The target was a DUF3368 domain-containing protein from Pseudomonadota, possibly a single domain of it.

Target sequence: MADAGPLIALARLEQLALPAKLFRVMVTSTVLAECEVKPDCDEGLAIRNAVDRRLFRLIDAPDIDCAWGIDAGEASAIAVALEVGGGVLIDDKAGRAVASRLGCPLLGTVGVLVLGKRKGLVAEVRPLLDRLRQSGYFLGDALVVDALRLAGE

Starting minibinder sequence: QLVLEIKDLENYVEMFYIELYLYKPKYNKKDVEKMYKTLKKMLKKEKRTDLIKKAKKIYKAFLKQ

Co-folded model of the target and the binder:
């Protein structure tokens, strides 16, 4: 699993509801299991709580014999997205490359924050990006500059 | 990782715009064309010709870079 993944990142920002305000959201059992195995109590609990409150629809991971060479959670999310004709929220470079090569629409954590701001659901993107960086999540300077410009900040 | 299913088709079109804006140097034409075709199929299914025009504009702008 990538270090911070979009679910962990959004949990740290207390923005787990944001994707659900913008999309109908599913999480696969593989992804949920990965989030719950880590001993990061607060983020894992927040993600499990979001599933329990039906903020995310839990869906059984498809039986994937996948040669995409990416994390099992990422593969499960892409596989379901292709099956239902949807997109995927994904930050990892390898997973994003697979999704794009397969024509699966994608969005990253930074992208969902910017979309939230443009839809009036997020007041300011800058403090959220600052908090994310402070938590150890890597964000390149160019990406931050572009995100803030797109958010009108 | 989350699976993003349709709730508001405008958000899917903006998702396409935002991704291309933020990551344009990383995307090749073949992959963007595939994502555009997937998006257009969604929009056609819901008969949103207004959003098809918007998505086409975004795609054509990417091709001119």
């Amino acid at each position: 699993m990538a270090d911070a993944g979009p679910l962990i990142a959004l949990a740290r920002l207390e923005q787990l509801a944001l994707p659900a305000k913008l999309f109908r959201v599913m999480v696969t059992s593989t992804v949920l299991a990965e989030c719950e195995v880590k001993p990061d109590c607060d983020e894992g609990l927040a993600i499990r709580n979001a599933v329990d409150r039906r903020l995310f629809r839990l869906i059984d991971a498809p039986d994937i014999d996948c040669a995409w060479g990416i994390d099992a959670g990422e593969a499960s999310a892409i596989a379901v997205a292709l099956e239902v004709g949807g997109g995927v929220l994904i930050d990892d470079k390898a997973g994003r490359a697979v999704a794009s090569r397969l024509g699966c629409p994608l969005l990253g954590t930074v992208g969902v924050l910017v979309l939230g701001k443009r839809k009036g659901l997020v007041a300011e993107v800058r403090p959220l990006l600052d908090r994310l960086r402070q938590s150890g999540y890597f964000l390149g300077d160019a990406l931050v500059v572009d995100a803030l410009r797109l958010a009108g900040e | 990782q989350l699976v993003l299913e349709i709730k508001d088709l405008e958000n899917y079109v903006e998702m396409f715009y935002i991704e291309l804006y933020l990551y344009k140097p990383k995307y090749n034409k073949k992959d963007v064309e595939k994502m555009y075709k997937t998006l257009k199929k969604m929009l056609k299914k819901e008969k949103r010709t207004d959003l098809i025009k918007k998505a086409k504009k975004i795609y054509k702008a990417f091709l001119k870079q």

All structures were computed rather than measured, and every shift in binding reflects how a predictive model judged the variant's interface.

## Mutant 1

The binder changes I6->K/K26->E/D31->N improved predicted binding and were all kept in the working design. On the first helix, E26 formed a salt bridge with target R96, where lysine had made no steady contact. N31, on the second helix, still packed against target S100 and R101 but lost the hydrogen bond to S100. Loop residue 6 kept its backbone hydrogen bond to target R24. The charge pairing was a plausible cause, though it was not isolated.

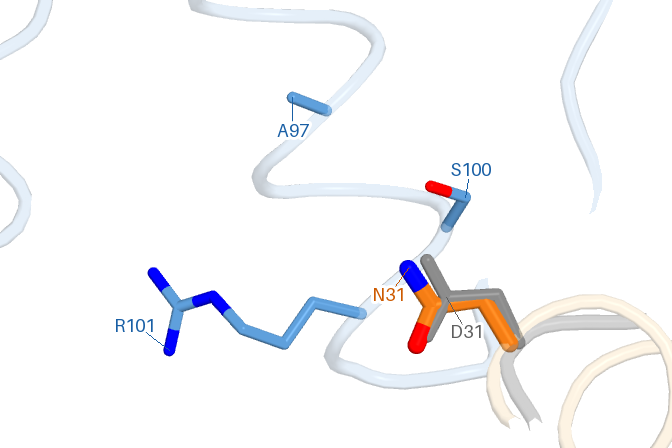
D31->N beside target A97, S100 and R101, with the old side chain gray, the new one orange and target residues blue. Here and below, any dashes link polar atoms that lie close in one sampled model; the text counts only contacts that most of the models share.

## Mutant 2

With K6->Q/Y27->H, predicted binding was unchanged, and the working design stood. Q6 retained the backbone bond to target R24. In the loop after the first helix, H27 only grazed target R96 and S100, giving up tyrosine's hydrogen bond and packing. Those contacts appeared dispensable.

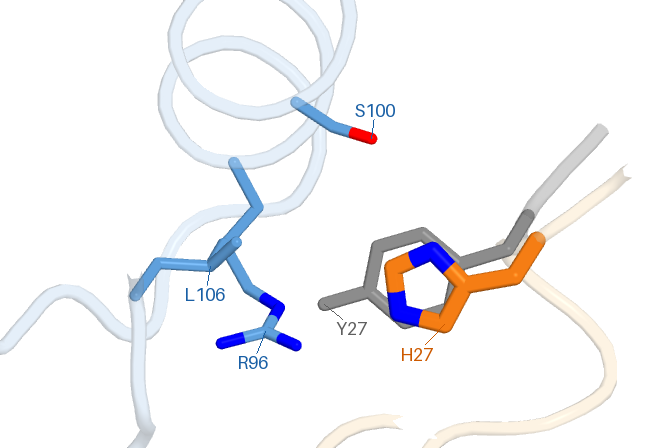
Y27->H with target R96, S100 and L106.

## Mutant 3

E26->Y/N31->L was predicted to be harmless and was not adopted. Y26 exchanged the salt bridge to target R96 for a hydrogen bond to target S100, while L31 packed much as asparagine had. The bridge therefore seemed replaceable, which weakened it as the sole explanation for mutant 1.

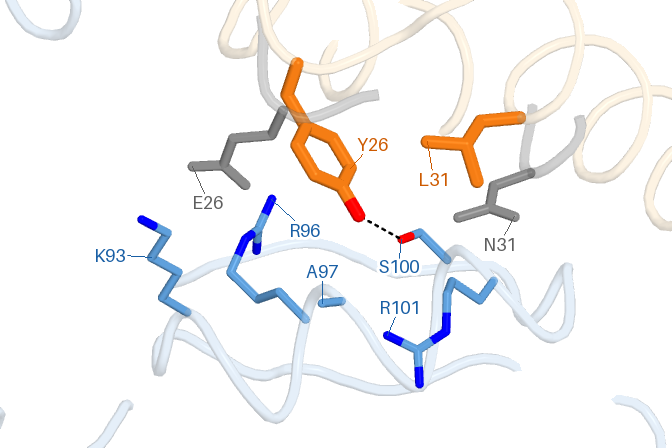
N31->L and E26->Y with target K93, R96, A97, S100 and R101.

## Mutant 4

Computed binding went up with Y12->E/M35->I, and this mutant became the working design. E12, on the first helix, still touched target F23 but lost tyrosine's contacts with target G86 and G87. On the second helix, I35 stayed against target S100 and G103 and met P105 instead of C104 and L106. A compact, branched side chain may have suited this loop, but the contacts did not clearly explain the gain.

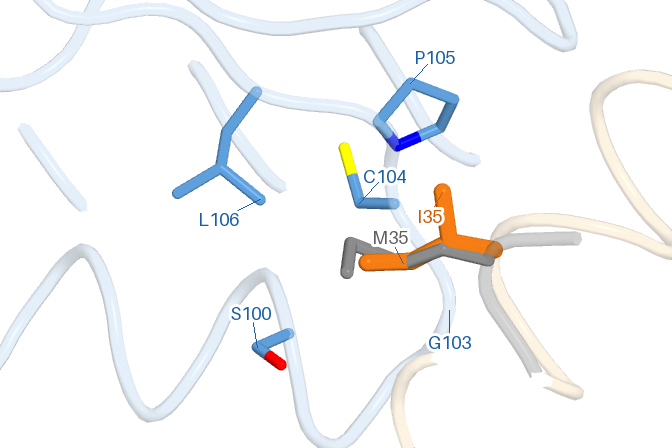
M35->I with target S100, G103, C104, P105 and L106.

## Mutant 5

Q1->S/Y27->H/T49->P left predicted binding unchanged and was set aside. At the binder's N-terminus, the shorter serine kept contact with target E74 but lost I90. H27 traded packing on target L106 for a hydrogen bond to S100. Position 49, on the third helix, made no lasting target contact with either residue.

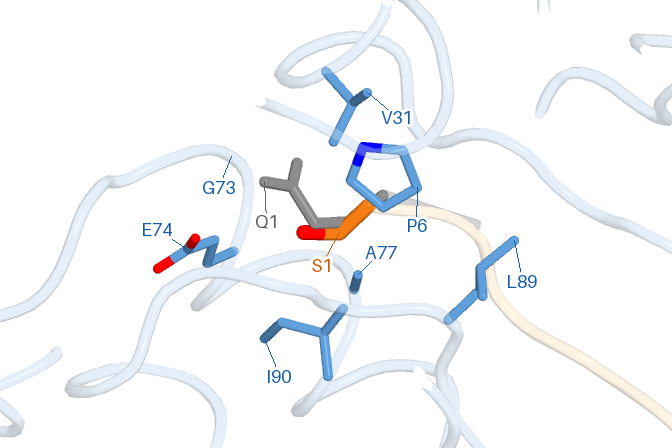
Q1->S with target residues including E74 and I90.

## Mutant 6

Predicted affinity fell with Q1->N/V3->F/L4->Q, which was rejected. All three positions lost their steady contacts. In the binder's strand, V3 and L4 had formed backbone hydrogen bonds with target M26 and G87, respectively, while packing into hydrophobic surroundings. Binder L2 also lost target L7, P19 and V27. Phenylalanine may have been too bulky, or glutamine too polar, for the strand to remain seated.

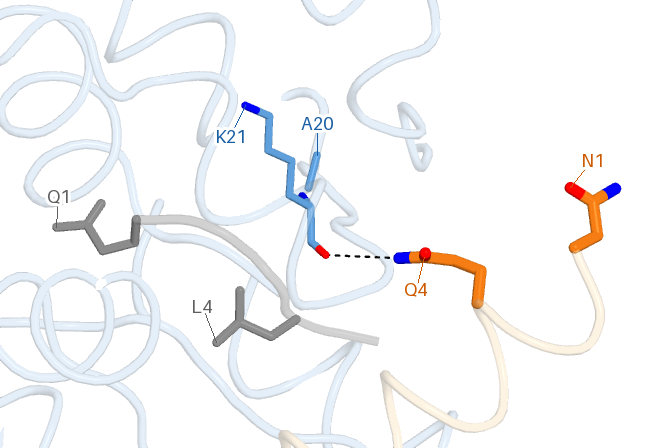
Q1->N and L4->Q near target A20 and K21, with the old binder laid onto the new pose.

## Mutant 7

V3->S/N11->M reduced predicted binding and was dropped. S3 preserved the strand pairing with target M26 and hydrogen-bonded to the backbone of target A77, but packed less extensively than valine, losing A81. On the first helix, M11 added packing but forfeited asparagine's hydrogen bonds to target K119 and the L22 backbone. Either mismatch, polar in a hydrophobic site or the reverse, could have been responsible.

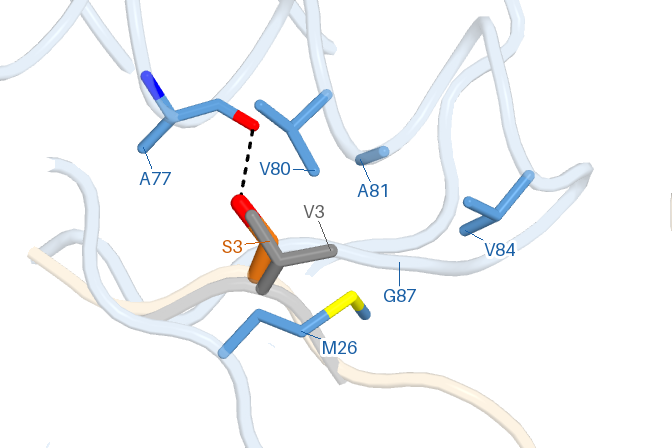
V3->S with target residues including M26, A77, V80 and A81.

## Mutant 8

For Q1->S/Y27->H, computed binding held level, so the working design was retained. As in mutant 5, S1 touched only target E74, and H27 hydrogen-bonded to target S100. The agreement suggested that the proline in that mutant had mattered little.

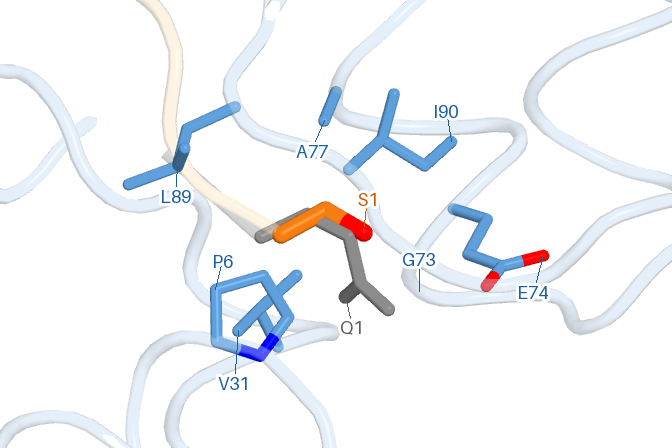
Q1->S with target residues including P6, E74 and I90.

## Mutant 9

The pair Y21->K/Y23->H was predicted to be harmless but was not carried forward. Both changes lay late in the first helix. K21 still packed on target L150, though no longer on D146, and H23 preserved contact with target R96 and L143. Neither site seemed to require tyrosine, perhaps because a lysine stem or histidine ring supplied enough packing surface.

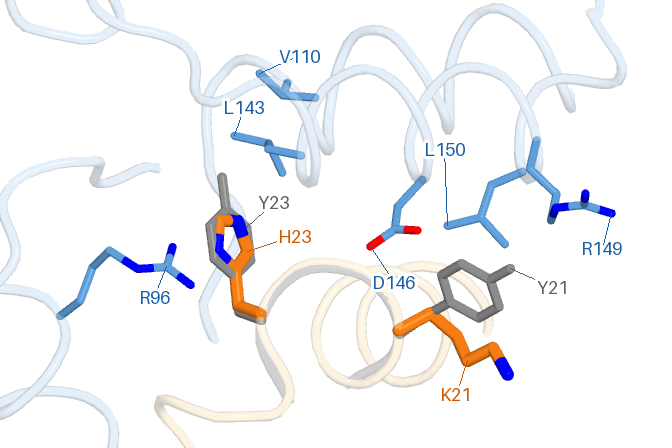
Y23->H and Y21->K with target residues including R96, L143, D146 and L150.

## Mutant 10

Computed binding went down sharply with Q1->R/M15->W/Y17->V, and the mutant was discarded. R1 gained salt bridges to target E34, D71 and E74. On the first helix, W15 retained methionine's contacts with target F23 and P105 to L107, adding G87 and a hydrogen bond to the L106 backbone. V17 lost target L150. Tryptophan may have crowded its site, since binder L4 lost packing on target G87, but no single change could be blamed. Added contacts did not ensure a better prediction.

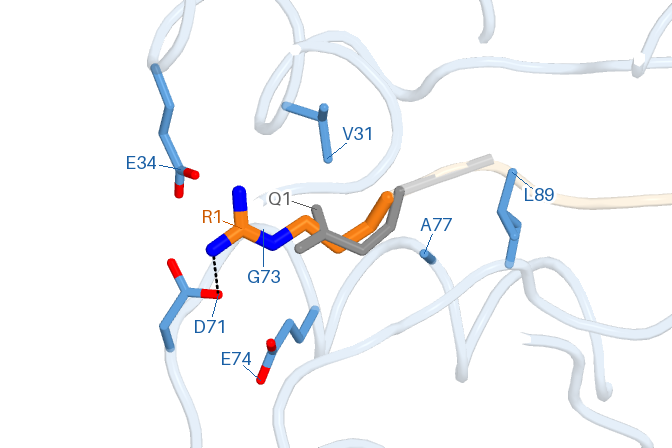
Q1->R with target residues including E34, D71 and E74.

## Mutant 11

K6->Q/K30->R made no difference to predicted affinity and was not kept. In the working design, K6 now lay near the like-charged target R24. Glutamine removed that pairing and made a backbone hydrogen bond to R24, suggesting that any repulsion had been minor. Position 30, on the second helix, had no steady target contact before or after.

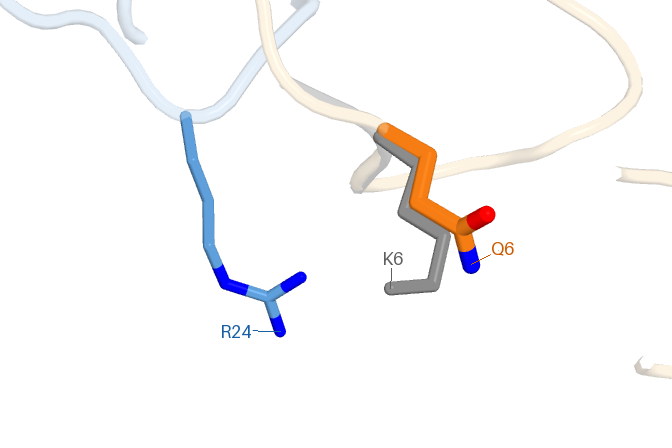
K6->Q beside target R24.

## Mutant 12

K7->V/L22->R/M42->L was predicted to be very harmful and was rejected. Binder L22, on the first helix, had packed against target L143, D146, A147 and L150. Arginine kept only L143 and brought positive charge close to target R96, whose salt bridge with binder E26 disappeared. This was a likely cause, although V7, in the loop after the strand, also lost a hydrogen bond to the target A20 backbone. Position 42, on the second helix, lost only a marginal contact.

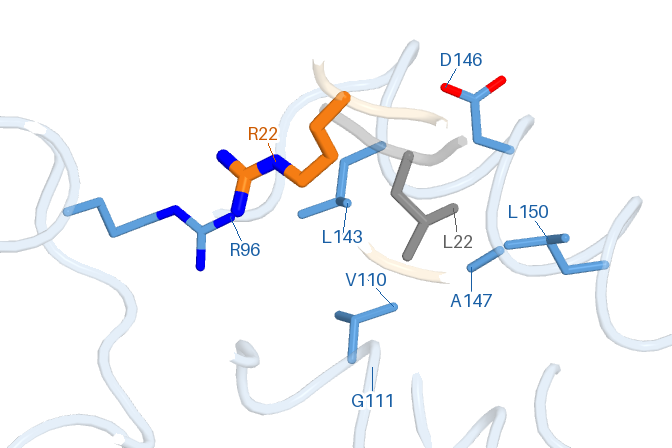
L22->R with target residues including R96, L143, A147 and L150.

## Mutant 13

Predicted binding was unchanged by Q1->S/K6->Q, leaving the working design in place. S1 left target E74 and I90 for a backbone hydrogen bond with target D3, and Q6 again bonded to target R24 through the backbone. Both positions appeared permissive.

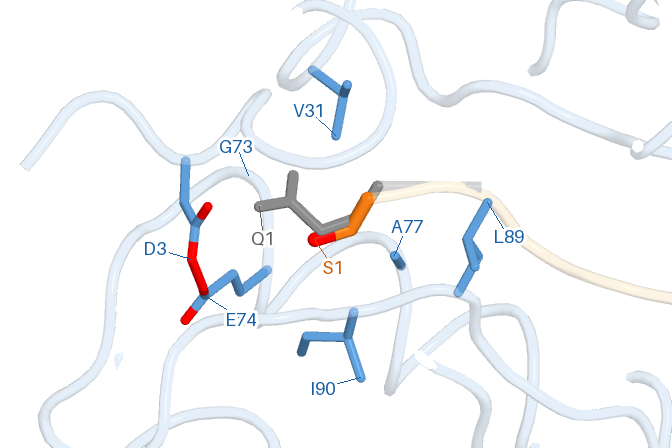
Q1->S with target residues including D3, E74 and I90.

## Mutant 14

Q1->S/L39->T neither raised nor lowered computed binding and was passed over. S1 again rested on target E74. On the second helix, T39 just brushed target P105, where leucine had made no steady contact, probably too little to matter.

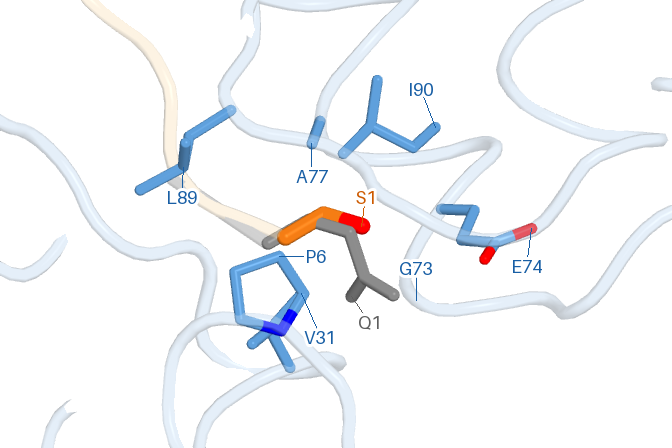
Q1->S with target residues including V31, E74 and I90.

## Mutant 15

The changes Y27->F/T38->K were predicted to be harmless and were not retained. F27 packed on target L106 as tyrosine had, so the hydroxyl seemed unnecessary. K38, on the second helix, touched target G103 but lost threonine's hydrogen bond to that backbone and its packing on P105, with no evident cost.

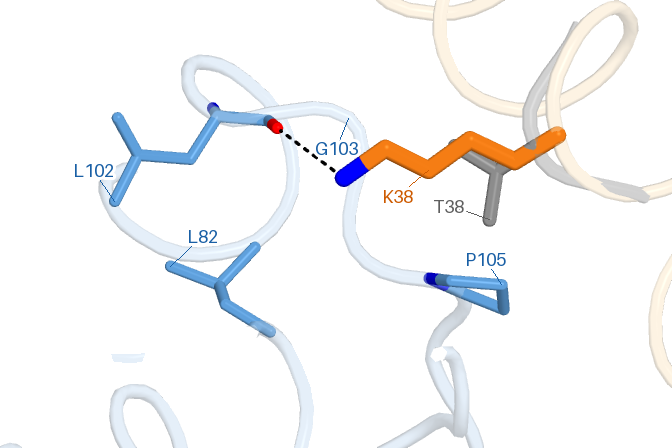
T38->K with target L82, L102, G103 and P105.

## Mutant 16

Predicted affinity fell steeply with K7->Y/Y17->E/I35->Q, so the working design stood. Y7 packed on target L22, F23 and R24 but lost the hydrogen bond to A20. E17 exchanged packing on target L150 for a salt bridge with R118. Q35 hydrogen-bonded to the target C104 backbone but lost S100 and P105. The new polar contacts may have compensated poorly for lost packing, though the individual effects were unresolved.

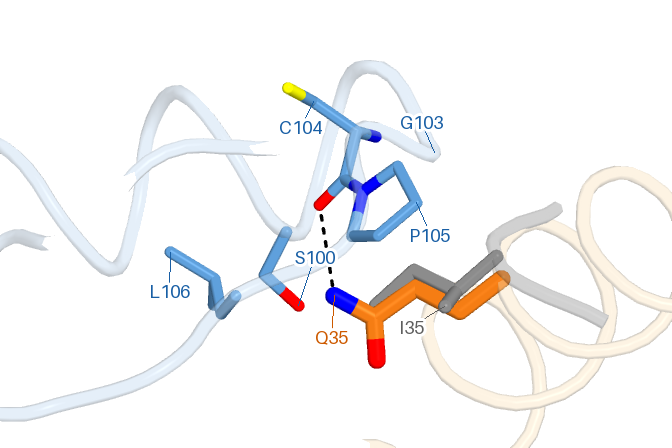
I35->Q with target S100, G103, C104, P105 and L106.

## The final design and the target's preferences

The best design was mutant 4, which carried I6->K/Y12->E/K26->E/D31->N/M35->I. Its interface was confidently modelled, and its predicted binding was improved over the start.

Final sequence: QLVLEKKDLENEVEMFYIELYLYKPEYNKKNVEKIYKTLKKMLKKEKRTDLIKKAKKIYKAFLKQ

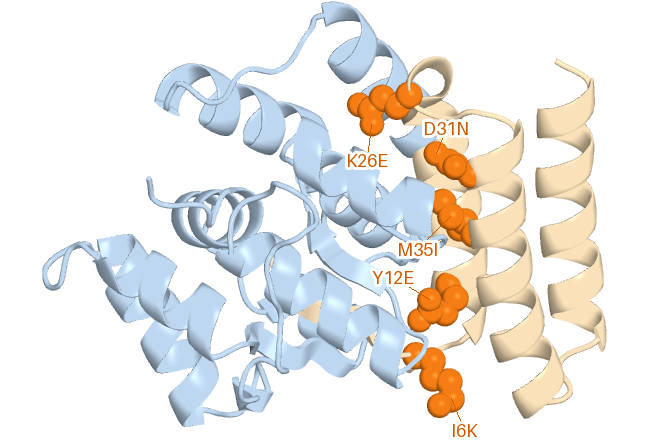
The whole final complex, with the target pale blue, the binder pale orange and side chains differing from the start as orange spheres.

The predictions favored a binder strand paired with the target backbone at R24, M26, G87 and L89, with aliphatic side chains at L2, V3 and L4. Along the first helix, they favored hydrophobic packing by binder M15 on target F23 and P105 to L107, by I18 on V114 and L115, and by L22 on L143 and A147. Binder Y17 covered target L150, and I35 lay against target P105. Around this core, binder K7 and N11 supplied hydrogen bonds, while the acidic E14 met target R118, and E19 and E26 met target R96. Binder positions 1, 6, 21, 23, 26, 27, 31 and 38 tolerated at least some substitution.

The predictions argued against bulky or polar residues at binder position 3, polar ones at 4 and 35, methionine at 11, tryptophan at 15, arginine at 22, and replacing K7 or Y17. Because each of these changes was made alongside others, the individual cautions remained inferences.